Side-chain changes in a minibinder against a Streptomyces TetR family protein

The target, a TetR family transcriptional regulator C-terminal domain-containing protein from Streptomyces, had the sequence: MNAGQIEILEDVERPGIERVRALLARVIEGEFEHREDGHSIGCLTVNTTVELAARDPEAAALLERDLATRLAMLRTAIRSGQQDGDITTRRSADALARYVNAVIGGMRISAQGGADRATLESIAETALDALTVR

The starting design, a 93-residue minibinder, had the sequence: SLLSPYDATVEFVVDDDAPGDPGVADVFVNMTVPAAIAEGITAEKVRERFGAPAVALKAKDNPDTGTVSMRVLILDVDKKLSPDEIVARVLAN

Structure prediction before any mutation:
Amino acid sequence: MNAGQIEILEDVERPGIERVRALLARVIEGEFEHREDGHSIGCLTVNTTVELAARDPEAAALLERDLATRLAMLRTAIRSGQQDGDITTRRSADALARYVNAVIGGMRISAQGGADRATLESIAETALDALTVR
Amino acid sequence: SLLSPYDATVEFVVDDDAPGDPGVADVFVNMTVPAAIAEGITAEKVRERFGAPAVALKAKDNPDTGTVSMRVLILDVDKKLSPDEIVARVLAN
Repeated sequence: MNAGQIEILEDVERPGIERVRALLARVIEGEFEHREDGHSIGCLTVNTTVELAARDPEAAALLERDLATRLAMLRTAIRSGQQDGDITTRRSADALARYVNAVIGGMRISAQGGADRATLESIAETALDALTVR
Repeated sequence: SLLSPYDATVEFVVDDDAPGDPGVADVFVNMTVPAAIAEGITAEKVRERFGAPAVALKAKDNPDTGTVSMRVLILDVDKKLSPDEIVARVLAN
């Protein structure tokens, strides 16, 4: 998770659901920013991450710490939204944070498979709908 | 919701769908403190004081009274801590 993603999730003046929306939008922009330069780097980064984690214990530990940080930051945004009534309480904040993280991973893999912006935006809206079900 | 010197309340969050670690819970602390005291309370300092994986802190200035109203969300707080101990740790330098 980069500094821009952390800043989005830490923006406490923004409702929790809107922090998640902004994060998903930033992920989409990231996938298409590289395409304007010739190639998507999202899939390459995912493949490199998996291969590196399998071979290098220090890299695996760093990736585990990055995941833990991402899940904790997502959990603060989601818990805030649950308290304020803009995110569903049908599931724990931990479960919803893990769900959003999985959606982000799937969005990146789909972009590598050639999914266009509209497809990724549809995935993101579906995820946001799931976070707001009553 | 226990009172403290700064009219603080503590809420432990209960989830229906998964047992987390039964020894910890997420906690909301709401309080209104003098502005000088609020300057010493940041999300990073609170995170360090609790050893929490993350803390979110929302603050609203009350200029008419010289106070700041704060909501502090602290992840994975030890359930053995009393509300008074939690508030005291949020306030510690």

The site centred on a target helix bearing A72, R75, T76, R79, Q83 and D84, flanked by loop residues V12, R91 and S92. Binder D15, D26 and D76 formed salt bridges with the helix's arginines, while binder F28, L73 and L75 lay against it. All structures and binding effects described here were computed, and none was measured experimentally. Each round altered the running best and was compared with it; changed positions always refer to the binder.

The first round changed P to R at position 5, E to Q at position 11 and K to E at position 58. Predicted affinity was higher, and all three were carried forward. Helical position 5 made no lasting target contact before or after. On the first strand, Q11 kept the hydrogen bond to target Q83 without glutamate's charge. On the third, E58 still rested against target V12 but brought a like charge near target D84. No single change could be credited.

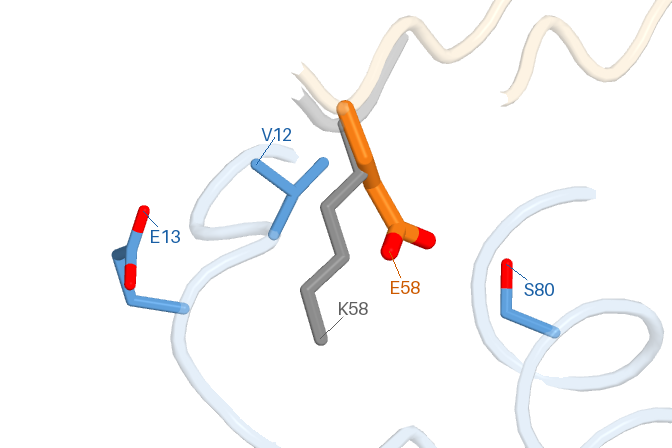
K to E at position 58 beside target V12, E13 and S80, with the old side chain gray, the new one orange and target residues blue. Dashes in these pictures mark polar contacts in a single prediction; the text goes by what most predictions agree on, which may be fewer bonds.

Round two changed D to E at loop position 76, and the predicted effect was negative. Glutamate kept the salt bridge to target R75 and added packing against it. The contacts did not explain the loss, although a longer, more flexible side chain may cost more to hold in place.

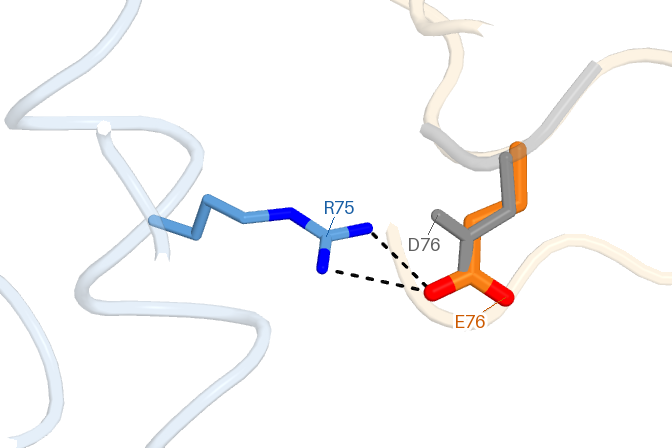
D to E at position 76, with target R75.

In round three, D to E at position 17 and E to D at position 58 gave much lower predicted affinity. Loop residue D17 had lain against target R91 and hydrogen-bonded to the backbone of target S92, while E58 had contacted target V12. The variant could not be placed reliably on the target. Both charges were preserved, suggesting that reach mattered at one or both positions.

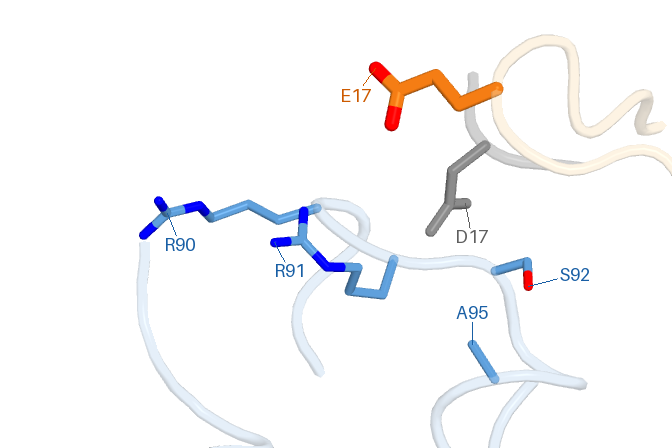
D to E at position 17, overlaid on the earlier pose, with target R90, R91, S92 and A95.

Round four replaced A with F at loop position 54, with a strongly negative predicted effect. The alanine had sat against target A72, and no dependable binding arrangement emerged with phenylalanine. Two alanines can approach closely, so there was probably little room for a ring.

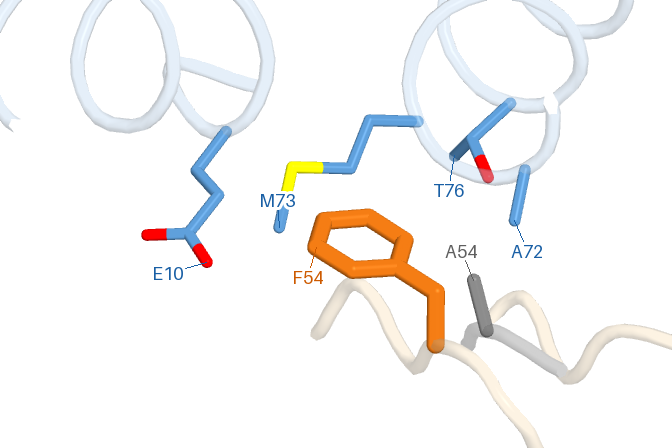
A to F at position 54, with target E10, A72, M73 and T76.

Round five combined L to F at position 57, R to K at position 71 and L to Y at position 75. Predicted affinity was far lower, and the binder's placement became uncertain. L57 had only grazed target V12, but R71 had formed a salt bridge with target D84, and loop residue L75 had nestled against target A72, R75 and T76. Aromatic bulk or lysine's shorter reach could each have been responsible.

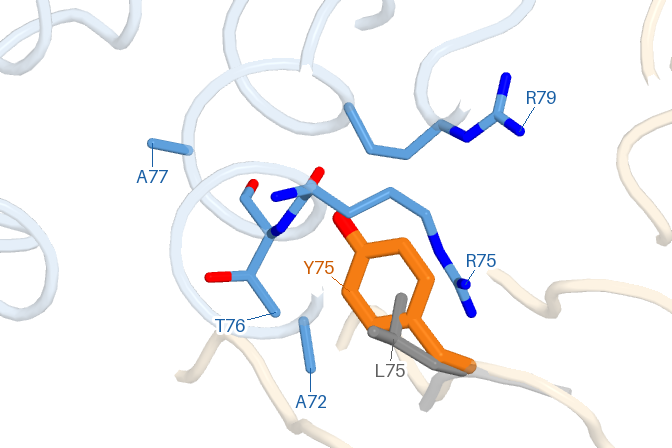
L to Y at position 75, overlaid on the earlier pose, with target A72, R75, T76, A77 and R79.

For round six, A became P at position 56, and the predicted effect was sharply negative. This third-strand alanine had only brushed target V12 and T76, yet the variant had no credible docking. Proline lacks a backbone amide hydrogen and restricts backbone angles, so it may have distorted the strand.

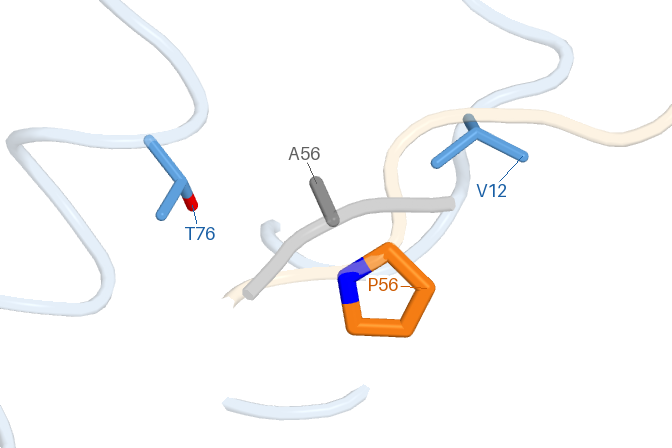
A to P at position 56, overlaid on the earlier pose, with target V12 and T76.

Round seven changed D to K at position 16 and D to E at position 84. The predicted effect was positive, and both entered the running best. Loop position 16 went from no persistent contact to a glancing one with target T89, while binder position 84, in a helix, made none in either form. Such sparse contacts explained little. Lysine may have eased repulsion between binder D15 and D17, and glutamate generally suits helices better than aspartate, but neither change was isolated.

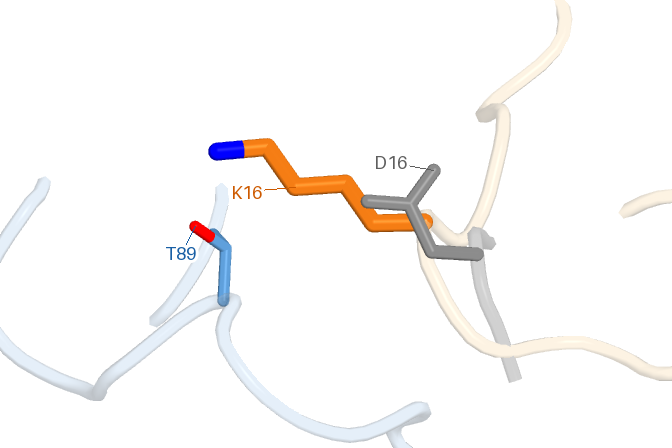
D to K at position 16, with target T89.

In round eight, Q to F at position 11 and L to F at position 75 left predicted affinity much lower. No trustworthy complex was obtained. Phenylalanine could not supply Q11's hydrogen bond to target Q83, and it might have crowded leucine's place against target A72, R75 and T76. The two possibilities could not be separated.

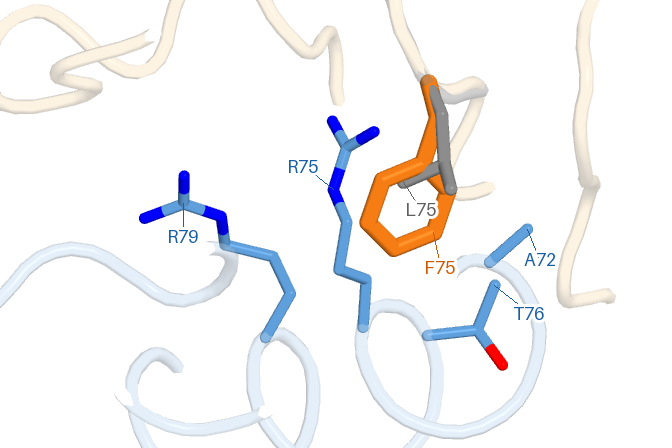
L to F at position 75, overlaid on the earlier pose, with target A72, R75, T76 and R79.

Round nine changed L to D at position 57, with a large negative predicted effect and no well-defined placement. Leucine's marginal contact with target V12 hardly accounted for this. Aspartate is a poor strand former and is costly to bury, so the binder's own fold may have suffered.

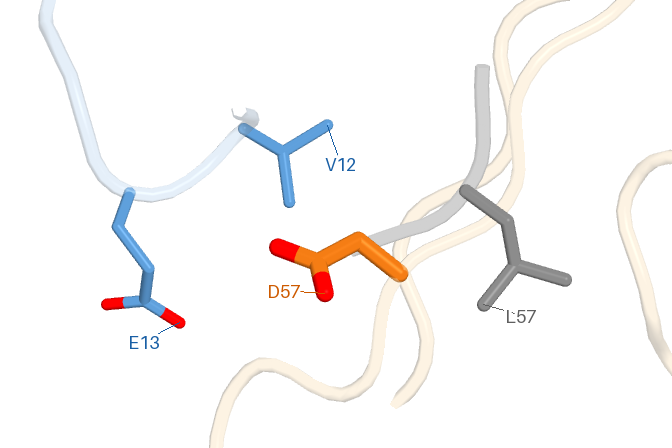
L to D at position 57, overlaid on the earlier pose, with target V12 and E13.

With D to N at position 76 in round ten, predicted affinity was far lower. The variant's docking was unresolved. Asparagine matches aspartate in size but cannot form its salt bridge with target R75. Together with the milder loss for glutamate, this suggested that charge mattered most here, and length second.

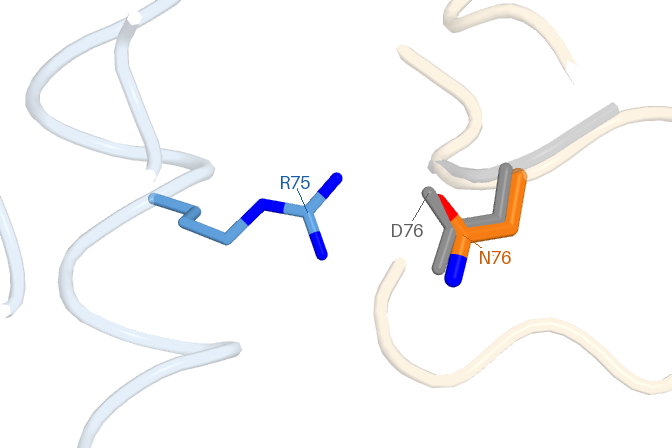
D to N at position 76, overlaid on the earlier pose, with target R75.

Round eleven changed K back to D at position 16 and D to S at position 78. The predicted effect was heavily negative, leaving the binding arrangement in doubt. K16 had only skimmed target T89, and loop residue D78 had made no regular contact, so the interface offered little explanation. Earlier designs had tolerated D16, which pointed tentatively to position 78 or to the combination.

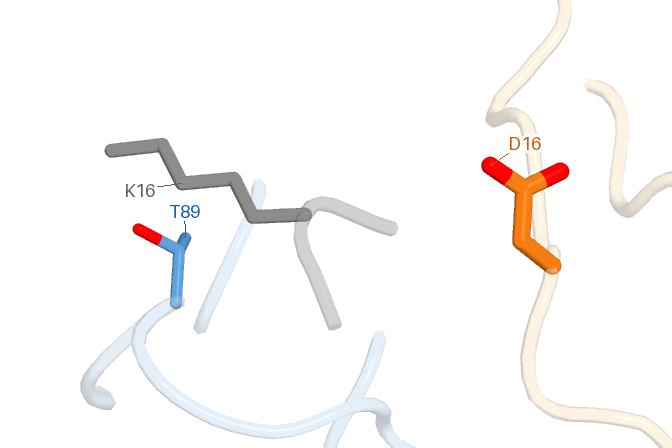
K to D at position 16, overlaid on the earlier pose, with target T89.

In round twelve, R to Y at position 71 gave much lower predicted affinity. From the fourth strand, arginine had paired with target D84; with tyrosine, the binder could not be reliably positioned. A rigid, neutral ring was probably a poor substitute for a long, positively charged side chain.

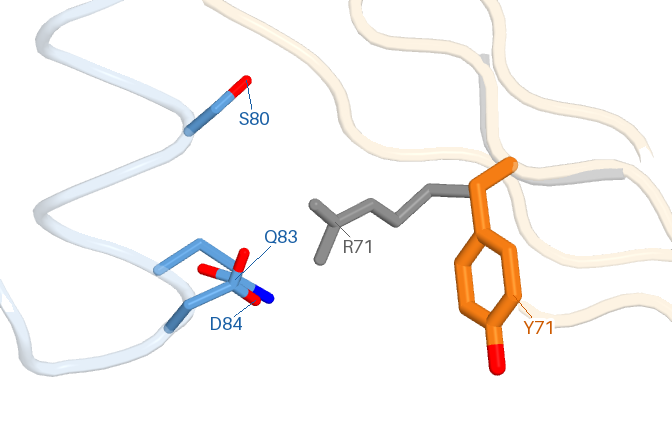
R to Y at position 71, overlaid on the earlier pose, with target S80, Q83 and D84.

Round thirteen brought D to N at position 26, P to I at position 53 and R to H at position 71. The predicted effect was strongly negative, and no convincing complex formed. Loop residue D26 had bridged target R75 and R79, R71 had paired with target D84, and P53 had lightly touched target A72. Asparagine and a mostly neutral histidine plausibly forfeited those salt bridges, though each change's share was unknown.

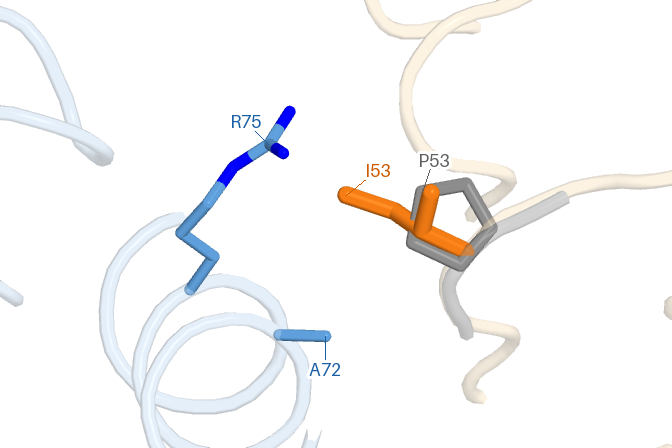
P to I at position 53, overlaid on the earlier pose, with target A72 and R75.

Round fourteen changed D to E at position 26, and predicted affinity was far lower. Despite the retained charge, the variant found no secure placement. Aspartate had engaged both target R75 and R79 while lying against the latter, an arrangement that perhaps could not accommodate an extra methylene group.

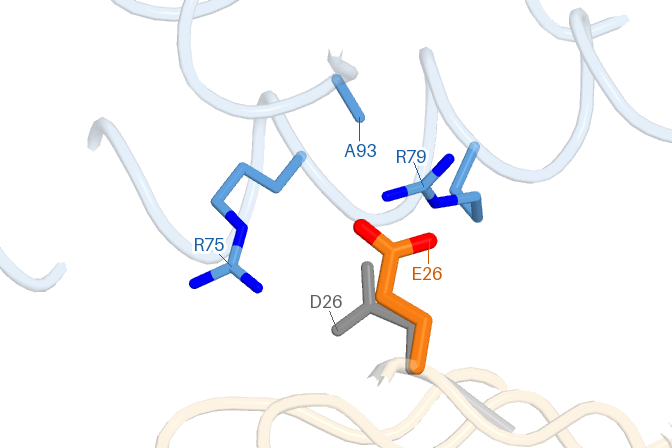
D to E at position 26, overlaid on the earlier pose, with target R75, R79 and A93.

In round fifteen, Q to M at position 11 had a large negative predicted effect. The modelled docking was unreliable. Glutamate and glutamine had both hydrogen-bonded to target Q83, whereas methionine, though similar in length, is a weak hydrogen-bonding partner. The position therefore appeared to need a polar tip.

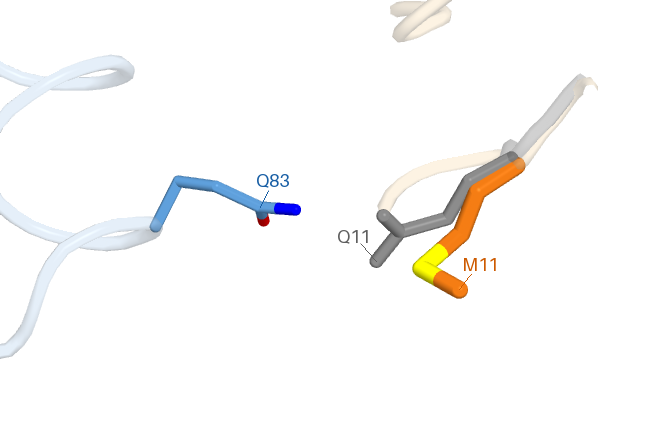
Q to M at position 11, overlaid on the earlier pose, with target Q83.

Round sixteen returned E to K at position 58. Predicted affinity was higher, and lysine was retained. Both residues rested against target V12, so direct contacts did not explain the gain. A positive charge may have better suited the acidic surroundings, including target D84. The first round's gain thus probably came from its other changes.

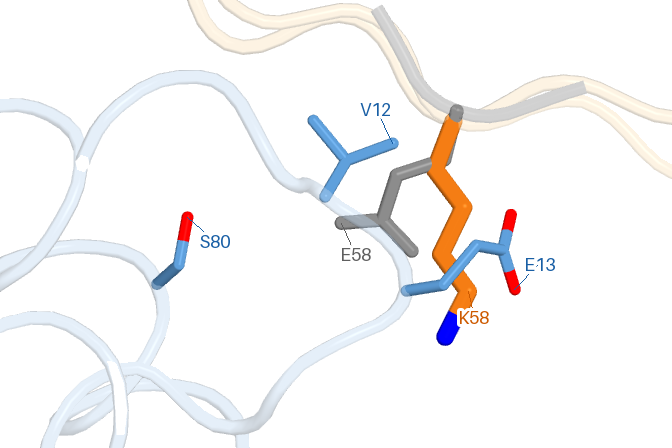
E to K at position 58, with target V12, E13 and S80.

Round seventeen changed P to K at position 19 and F to I at position 28, and the predicted effect was markedly negative. The binder's position could no longer be established. Loop residue P19 had made no sustained contact, whereas F28, on the second strand, had covered target R79 and Q83. Isoleucine may have lacked the ring's broad surface, but losing proline could also have loosened the loop.

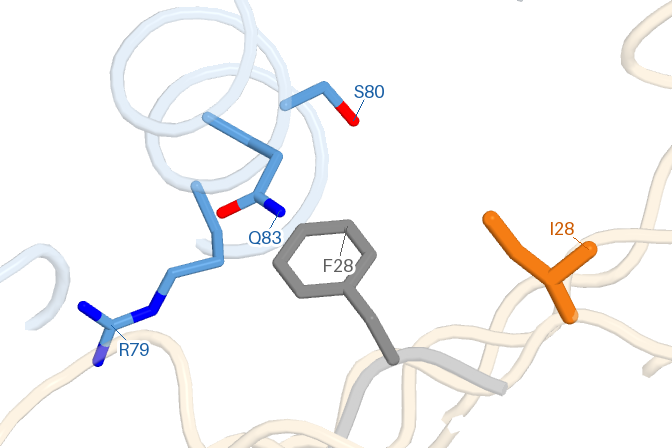
F to I at position 28, overlaid on the earlier pose, with target R79, S80 and Q83.

The best design overall came from round sixteen, with a confidently modelled interface and much higher predicted affinity than the start. It carried P to R at position 5, E to Q at position 11, D to K at position 16 and D to E at position 84, giving the sequence: SLLSRYDATVQFVVDKDAPGDPGVADVFVNMTVPAAIAEGITAEKVRERFGAPAVALKAKDNPDTGTVSMRVLILDVDKKLSPEEIVARVLAN

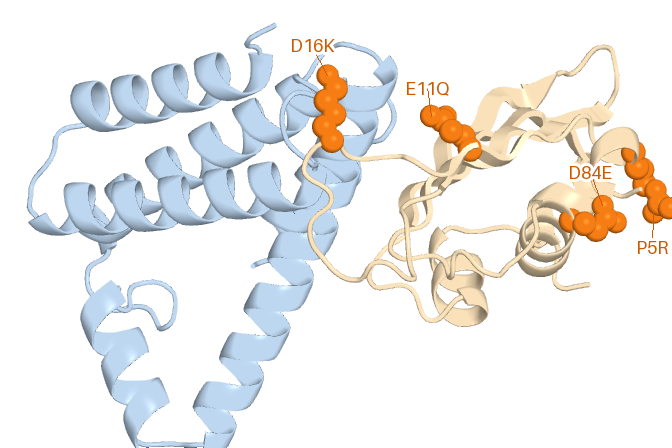
The whole final complex, with the target pale blue, the binder pale orange and side chains differing from the start as orange spheres.

For this target, the predictions favored short acidic side chains at binder positions 26 and 76, facing target R75 and, for position 26, R79. They also favored arginine at 71 opposite target D84, a hydrogen-bonding side chain at 11 opposite target Q83, a small residue at 54 against target A72, and lysine over glutamate at 58. Binder D17, F28 and L75 completed important-looking contacts but were changed only in combinations, while V13, D15 and L73, all touching target R79, were never varied. The predictions argued against lengthening the acids at 26 and 76, removing the interface's salt-bridging charges, adding rings at close contacts, and placing proline at 56 or aspartate at 57 in the supporting strand.